# Fitting a nanobody to a DUF3791 domain

The surface covered by this nanobody was a mostly helical patch on a DUF3791 domain-containing protein from the FCB group of bacteria. It combined a tryptophan, a glycine and several aliphatic side chains with charged arginines and acidic residues.

Target sequence: MRDQVLWRKTGRIVAMLADHLNIDVERALDILYNSHTYALLSNPDSGLQLQSDQYILADLLQELDV

Starting nanobody: QVQLQESGGGLVQAGGSLRLSCAASGRTDSILFVAWFRQTPGKEREFVAAIIWRGSSTLYADSVKGRLTISRGNAKNTVSLQMNVLKPDDTAVYYCAALGIGPAGDSDYWGQGTQVTVSS

Structure prediction before any mutation:
């Protein structure tokens, strides 16, 4: 169950990031996958996975200084 | 509507290899990811690997890095999972899954699964 939820949330965030930065989804996935935000998102002890997609995207954008 | 059909499962001895294939049909234009999951009885489905549908970027579960490789298949609208140095612990039903992102929100689609059995 947790893996399916994370997979769907990851996909949504990739799409939102790509749209926000006007980049393709492959570039967006690379950015997300290598980010500290994703390290926290994928760690169940962090609690970040319980936040909204918008919250997580905002956290990622702040990390990227954009 | 997306339909997924897995193939390539079977019985194999430990140390052997298998190549699973997933064919997608229907409305595939909204697919973002195609992924492989696996499931043993009494456990939740476990993520194995994913690939961007219209690209080559991949992600892997830590437990499978170096042995399992997701890639585009040779046929149009297919994705493959190359499984090397198979161990009894790899015995599971392997599911192909697709994540679509579209106007109605996100949707996931699942195949019926293909059994992989690794004997000692």
């Amino acid at each position: 169950m947790r893996d399916q939820v994370l997979w769907r949330k990851t996909g949504r965030i990739v799409a939102m990031l790509a749209d926000h930065l006007n980049i393709d989804v492959e570039r967006a996935l690379d950015i997300l996958y290598n980010s500290h935000t994703y390290a926290l998102l994928s760690n169940p002890d962090s609690g970040l996975q319980l936040q909204s997609d918008q919250y997580i995207l905002a956290d990622l954008l702040q990390e990227l200084d954009v | 509507q997306v339909q997924l059909q897995e193939s390539g499962g079977g019985l194999v001895q430990a140390g052997g290899s298998l190549r699973l294939s997933c064919a997608a049909s229907g409305r595939t234009d909204s697919i973002l990811f195609v992924a492989w999951f696996r499931q043993t009885p009494g456990k939740e489905r476990e993520f194995v690997a994913a690939i961007i549908w219209r690209g080559s970027s991949t992600l892997y579960a830590d437990s499978v890095k170096g042995r399992l490789t997701i890639s585009r298949g040779n046929a149009k609208n297919t994705v493959s999972l190359q499984m090397n140095v198979l161990k009894p612990d790899d015995t599971a039903v392997y599911y192909c899954a697709a994540l679509g992102i579209g106007p109605a929100g996100d949707s996931d689609y699942w195949g019926q699964g293909t059994q992989v059995t690794v004997s000692s």

Every structure and binding outcome here was computed, and none came from an experiment. Residues are numbered sequentially along each chain, without an antibody numbering scheme.

In the starting model, the target's Trp7 lay among side chains from the nanobody's framework and its CDR1 and CDR3 loops. CDR3 also met the target's Arg8 and Arg12, while CDR2 covered Val25, Glu26, Leu29 and Tyr33. A script made each variant from the best design so far.

1. Predicted binding with phenylalanine 33 to tyrosine, glycine 55 to histidine and aspartate 106 to tryptophan worsened sharply. The binder's Phe33, in CDR1, had rested on the target's Trp7, Gly11 and Leu29, and its Asp106, in CDR3, had formed salt bridges with Arg8 and Arg12. Gly55 in CDR2 had only grazed the target's Glu26. Losing the charge pairing was a plausible cost, but the variant had no reliable pose to confirm it.

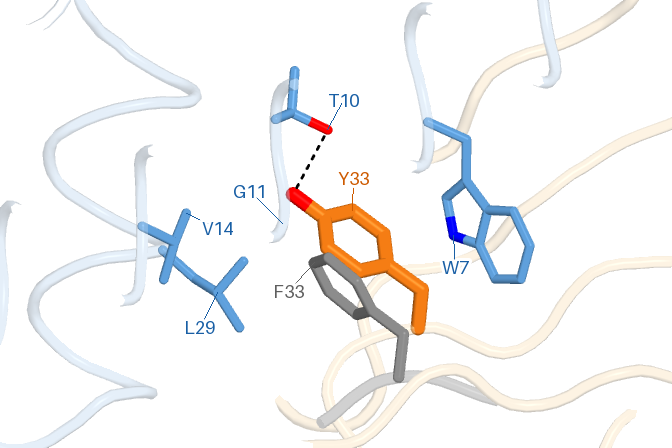
Phenylalanine 33 to tyrosine, with the old side chain in gray, the new one in orange and target residues, including Trp7, Gly11 and Leu29, in blue. Throughout, dashed lines are the polar contacts of just the one model drawn; the text goes by what most predictions agree on, which may be fewer bonds.

2. Computed affinity after leucine 99 to arginine stood far below that of the starting design. This CDR3 leucine had lain against the target's Trp7, Arg8 and Gly11. The variant could not be placed with confidence, perhaps because it put a positive charge in a hydrophobic spot beside the target's own arginines.

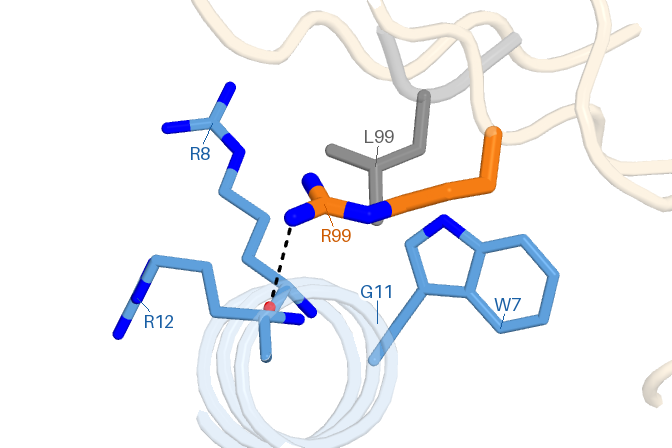
Leucine 99 to arginine, near the target's Trp7, Arg8, Gly11 and Arg12.

3. The binder bearing aspartate 108 to isoleucine was predicted to outperform the starting design. In CDR3, Asp108 had formed a salt bridge with the target's Arg8. Isoleucine gave that up but stayed against Arg8 and also reached the target's Gln4 and Trp7. Nonpolar packing seemed worth more here than charge, possibly because the binder's Asp106 already paired with that arginine. The substitution was kept.

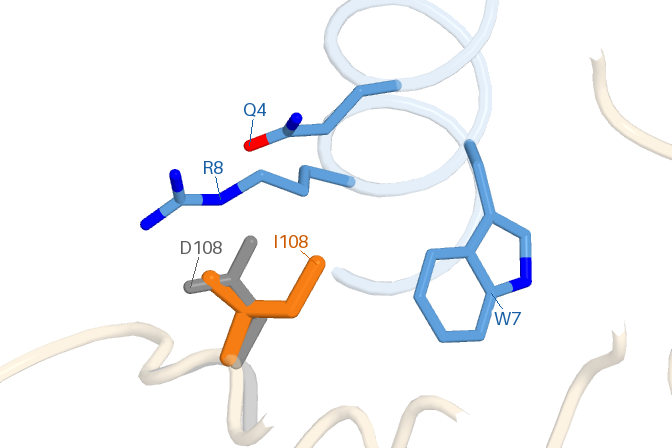
Aspartate 108 to isoleucine, beside the target's Gln4, Trp7 and Arg8.

4. Modelled binding with isoleucine 101 to leucine worsened. Ile101 in CDR3 had leaned on the target's Arg12, whereas leucine only brushed Gly11, Arg12 and Ala15. The two side chains are the same size, so the shifted branch point probably loosened the fit.

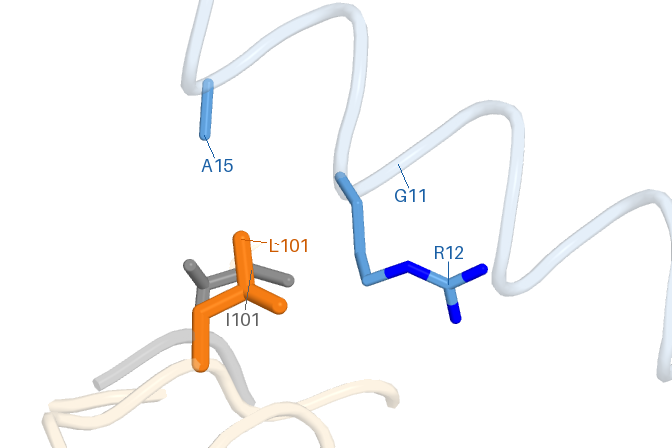
Isoleucine 101 to leucine, with the target's Gly11, Arg12 and Ala15.

5. Expected affinity after leucine 32 to histidine, serine 56 to isoleucine and leucine 99 to tyrosine stood far below that of the best design so far. Leu32 in CDR1 had touched the target's Gly11 and Val25, and Ser56 in CDR2 had made a backbone hydrogen bond to Glu26. No dependable pose emerged. A polar histidine on a nonpolar patch could have been responsible, as could a bulky tyrosine crowding the target's Trp7.

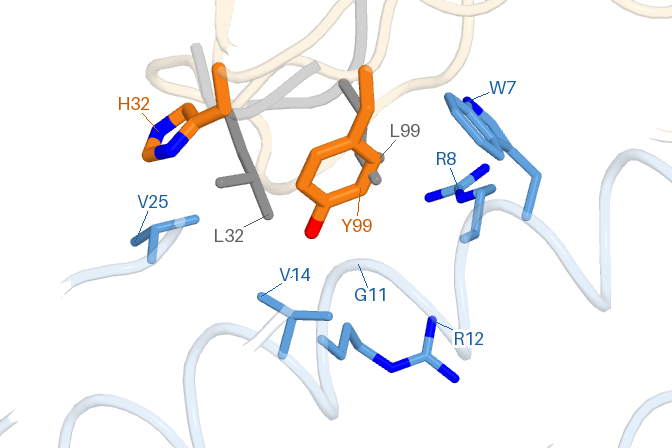
Leucine 99 to tyrosine and leucine 32 to histidine, around the target's Trp7, Arg8, Gly11 and Val25.

6. The binder bearing serine 56 to threonine performed like the best design so far in the prediction. The hydrogen bond to the target's Glu26 survived, as might be expected of a bond made through the backbone. The variant was not adopted.

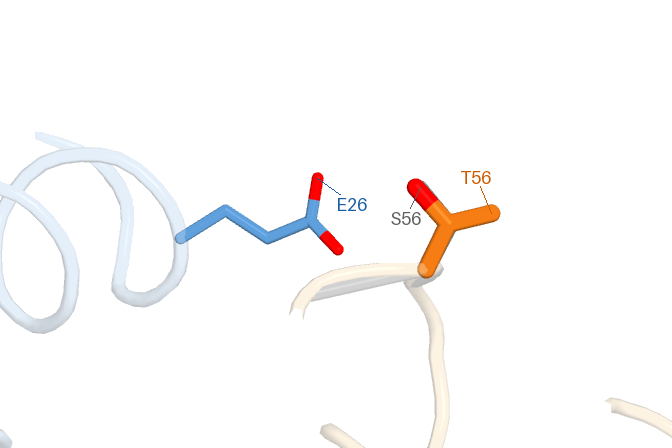
Serine 56 to threonine, next to the target's Glu26.

7. Predicted binding with leucine 99 to alanine, aspartate 106 to lysine and isoleucine 108 to serine worsened greatly. These CDR3 substitutions shrank hydrophobic side chains that had covered the target's Trp7 and Arg8, and reversed the charge facing Arg8 and Arg12. Either effect could have hurt, but the modelled complex was too uncertain to interpret.

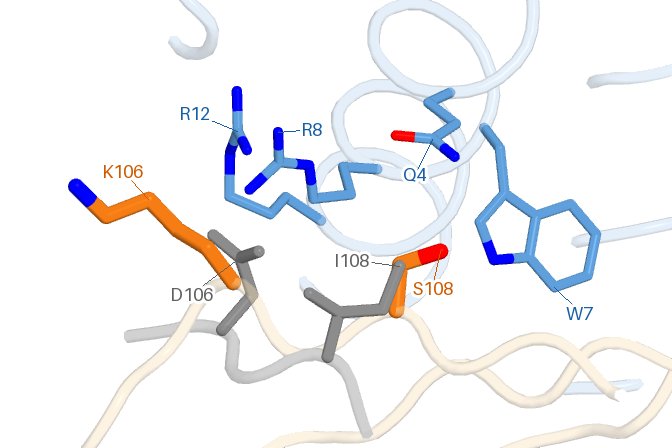
Aspartate 106 to lysine and isoleucine 108 to serine, with the target's Gln4, Trp7, Arg8 and Arg12.

8. Computed affinity after serine 57 to histidine, alanine 97 to leucine and leucine 99 to threonine fell far below that of the best design so far. Ser57 in CDR2 had hydrogen-bonded to the target's Glu26, while Ala97 and Leu99 in CDR3 had bordered Trp7. Enlarging the small residues may have caused crowding, and threonine offered less nonpolar surface than leucine. Without a trustworthy pose, the cause remained open.

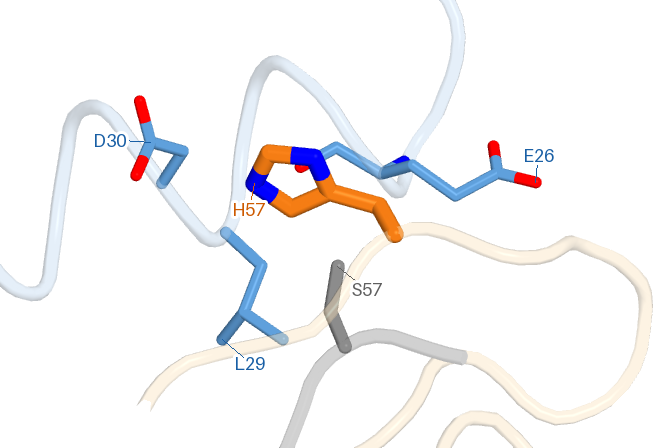
Serine 57 to histidine, near the target's Glu26, Leu29 and Asp30.

9. The binder bearing isoleucine 52 to leucine, serine 56 to threonine and threonine 58 to alanine was predicted to outperform the best design so far. Within CDR2, Leu52 kept the contacts with the target's Val25, Glu26 and Leu29, Thr56 only skimmed Glu26, and position 58 had no consistent partner before or after. Nearby, the binder's Ala50 gained contact with the target's Trp7. The loop may have settled differently, though the contacts did not single out a cause. All three substitutions were carried forward.

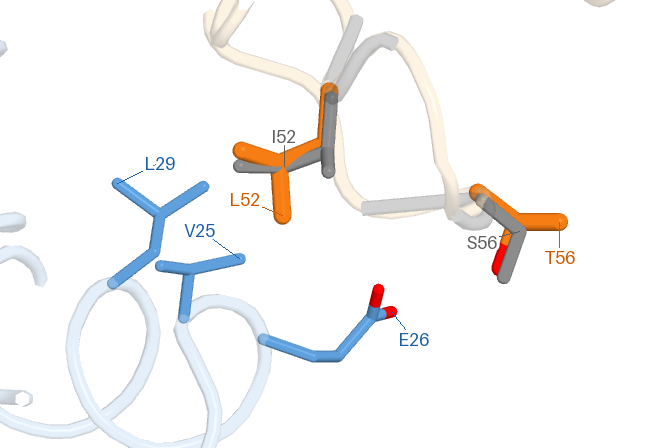
Isoleucine 52 to leucine and serine 56 to threonine, with the target's Val25, Glu26 and Leu29.

10. Modelled binding with leucine 52 to isoleucine, threonine 56 to serine and isoleucine 108 to aspartate worsened steeply. These reversions restored the salt bridge from the binder's Asp108 to Arg8 and the backbone bond from its Ser56 to Glu26. However, binder positions 50 and 108 lost touch with the target's Trp7, and Ile52 no longer met Glu26. The regained polar bonds apparently could not make up for the lost packing.

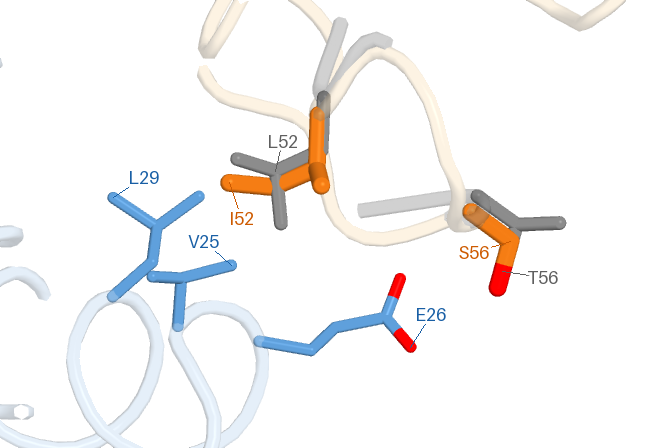
Leucine 52 to isoleucine and threonine 56 to serine, with the target's Val25, Glu26 and Leu29.

11. Expected affinity after threonine 56 to tyrosine, aspartate 106 to glutamate and isoleucine 108 to glutamate stood below that of the best design so far. The binder's Glu106 still paired with the target's Arg8 and Arg12, its Glu108 added a salt bridge to Arg8 and a hydrogen bond to Trp7, and its Tyr56 made a backbone bond to Glu26. Yet neither position 108 nor the framework's Phe47 still packed against the target's Trp7, again suggesting that this ring was better served by nonpolar neighbours.

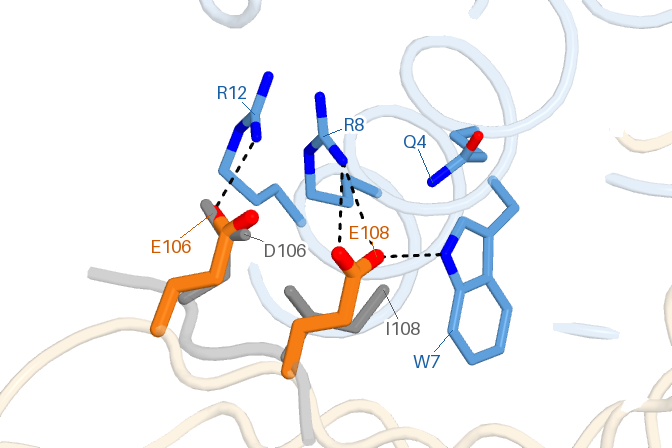
Aspartate 106 to glutamate and isoleucine 108 to glutamate, beside the target's Gln4, Trp7, Arg8 and Arg12.

12. The binder bearing aspartate 106 to glycine underperformed the best design so far by a wide computed margin. The salt bridges to the target's Arg8 and Arg12 gave way to a backbone hydrogen bond to Arg8, and the binder's Ile101 also came off Arg12. As a lone substitution, this was good evidence that the acidic side chain mattered, although glycine's flexibility may have added to the loss.

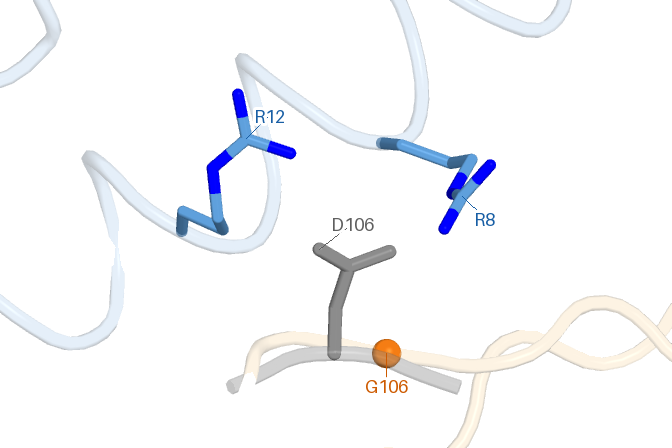
Aspartate 106 to glycine, facing the target's Arg8 and Arg12.

13. Predicted binding with glycine 55 to arginine, leucine 59 to glutamate and aspartate 106 to proline worsened severely. Leu59 in CDR2 had sat against the target's Leu29 and Tyr33, an unlikely home for a carboxylate. Proline removed the charge that had paired with the target's arginines and may also have distorted CDR3. No convincing pose was available to check either idea.

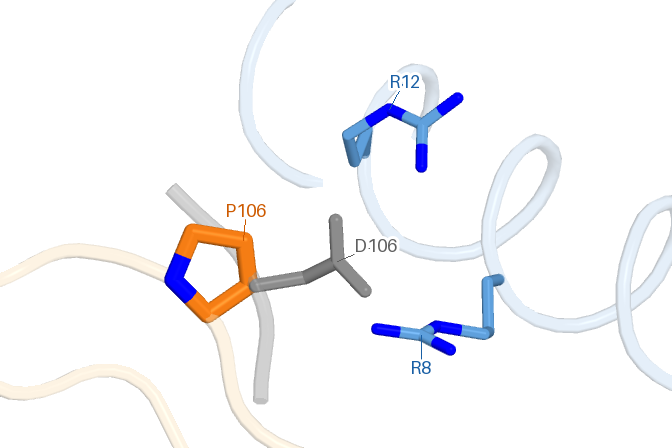
Aspartate 106 to proline near the target's Arg8 and Arg12, with the variant overlaid on the earlier design's pose.

14. Modelled affinity after phenylalanine 33 to leucine, leucine 59 to proline and isoleucine 101 to leucine stood far below that of the best design so far. The binder's Leu33 held on to the target's Trp7 but lost Gly11 and Leu29. Its Pro59 hardly reached the target's Tyr33, and its Leu101 only grazed Gly11 and Ala15. Packing thinned at every substituted site, so none could be blamed alone.

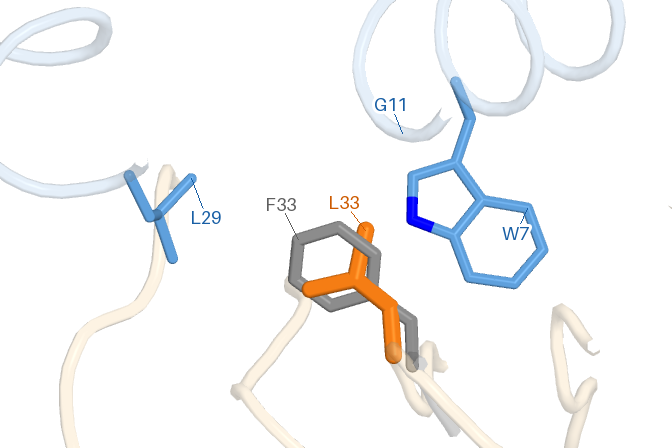
Phenylalanine 33 to leucine, with the target's Trp7, Gly11 and Leu29.

15. The binder bearing leucine 32 to phenylalanine, threonine 56 to serine and glycine 100 to alanine was predicted to perform like the best design so far. Its Phe32 reached beyond the target's Gly11 and Val25 to Val14 and Ala15, and its Ser56 made the backbone bond to Glu26. In CDR3, Ala100 found no lasting contact and Ile101 lost the target's Arg12. Gains and losses may have cancelled, and the variant was set aside.

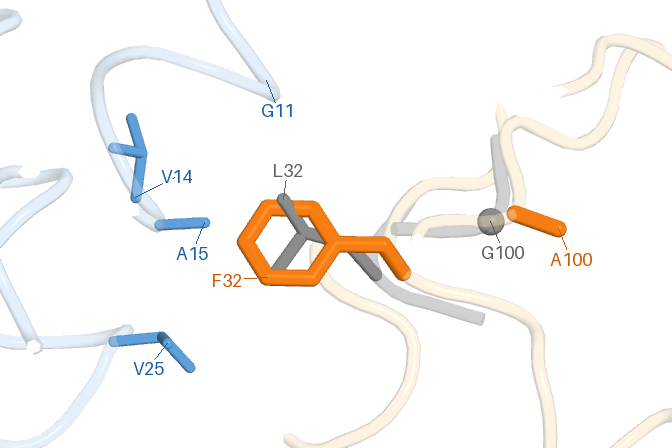
Leucine 32 to phenylalanine and glycine 100 to alanine, with the target's Gly11, Val14, Ala15 and Val25.

16. Computed binding with leucine 32 to phenylalanine, phenylalanine 33 to methionine and isoleucine 101 to leucine improved. The binder's Phe32 again spread over the target's Gly11, Val14, Ala15 and Val25, while its Met33 touched only Trp7 and its Leu101 made glancing contacts. The contacts did not fully explain the gain, since Phe32 had appeared in a neutral variant and Leu101 alone had hurt. Perhaps the flexible methionine accommodated the new ring next door. All three substitutions were kept.

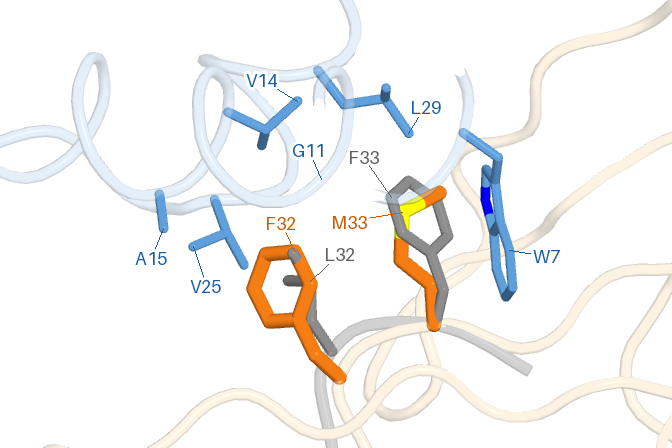
Leucine 32 to phenylalanine and phenylalanine 33 to methionine, with the target's Trp7, Gly11, Val14, Ala15, Val25 and Leu29.

17. Predicted affinity after threonine 56 to serine stood level with that of the best design so far. Either residue made the backbone hydrogen bond to the target's Glu26, so the extra methyl group appeared unimportant. Threonine stayed.

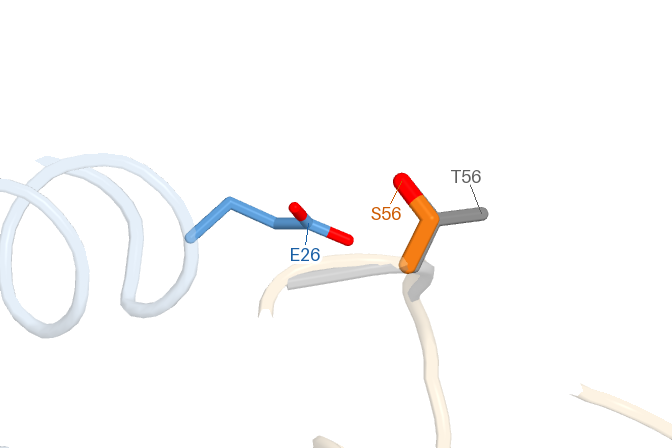
Threonine 56 to serine, next to the target's Glu26.

The best design overall was variant 16, which had a confidently modelled interface and was predicted to bind far better than the start. It carried Phe32 and Met33 in CDR1, Leu52, Thr56 and Ala58 in CDR2, and Leu101 and Ile108 in CDR3.

Final nanobody: QVQLQESGGGLVQAGGSLRLSCAASGRTDSIFMVAWFRQTPGKEREFVAAILWRGTSALYADSVKGRLTISRGNAKNTVSLQMNVLKPDDTAVYYCAALGLGPAGDSIYWGQGTQVTVSS

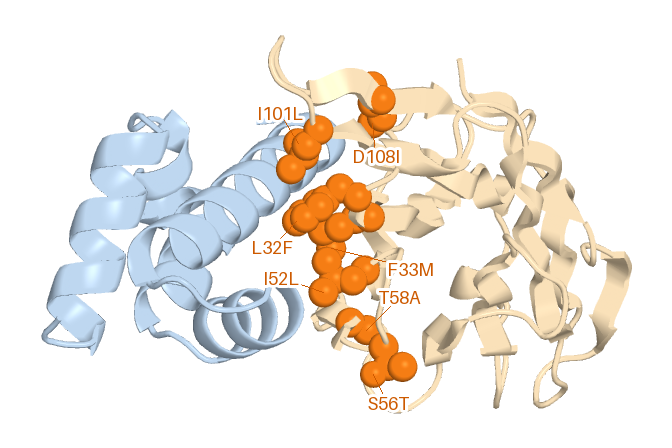
The whole final complex, with the target in pale blue, the binder in pale orange and the side chains that differ from the start as orange spheres.

Above all, the predictions favored a nonpolar enclosure for the target's Trp7, built from the binder's Met33, Ala35, Phe37, Phe47, Ala50, Ala97, Leu99 and Ile108. Designs with isoleucine at binder position 108 fared better than their counterparts with an acid there, despite giving up a salt bridge. Every variant that replaced the binder's Leu99 fared far worse, although only arginine was tried alone. Negative charge was favored at binder position 106, where aspartate engaged the target's Arg8 and Arg12.

Across the rest of the site, the predictions favored hydrophobic cover: the binder's Leu52 and Leu59 over the target's Val25, Leu29 and Tyr33, and its Phe32 over Gly11, Val14 and Ala15, at least in combination with binder Met33 and Leu101. Binder position 56 accepted serine or threonine equally. The changes to avoid, on this computed evidence, were removing the acid at 106, putting polar or charged groups into the hydrophobic contacts, and trading packing on the target's Trp7 for extra polar bonds.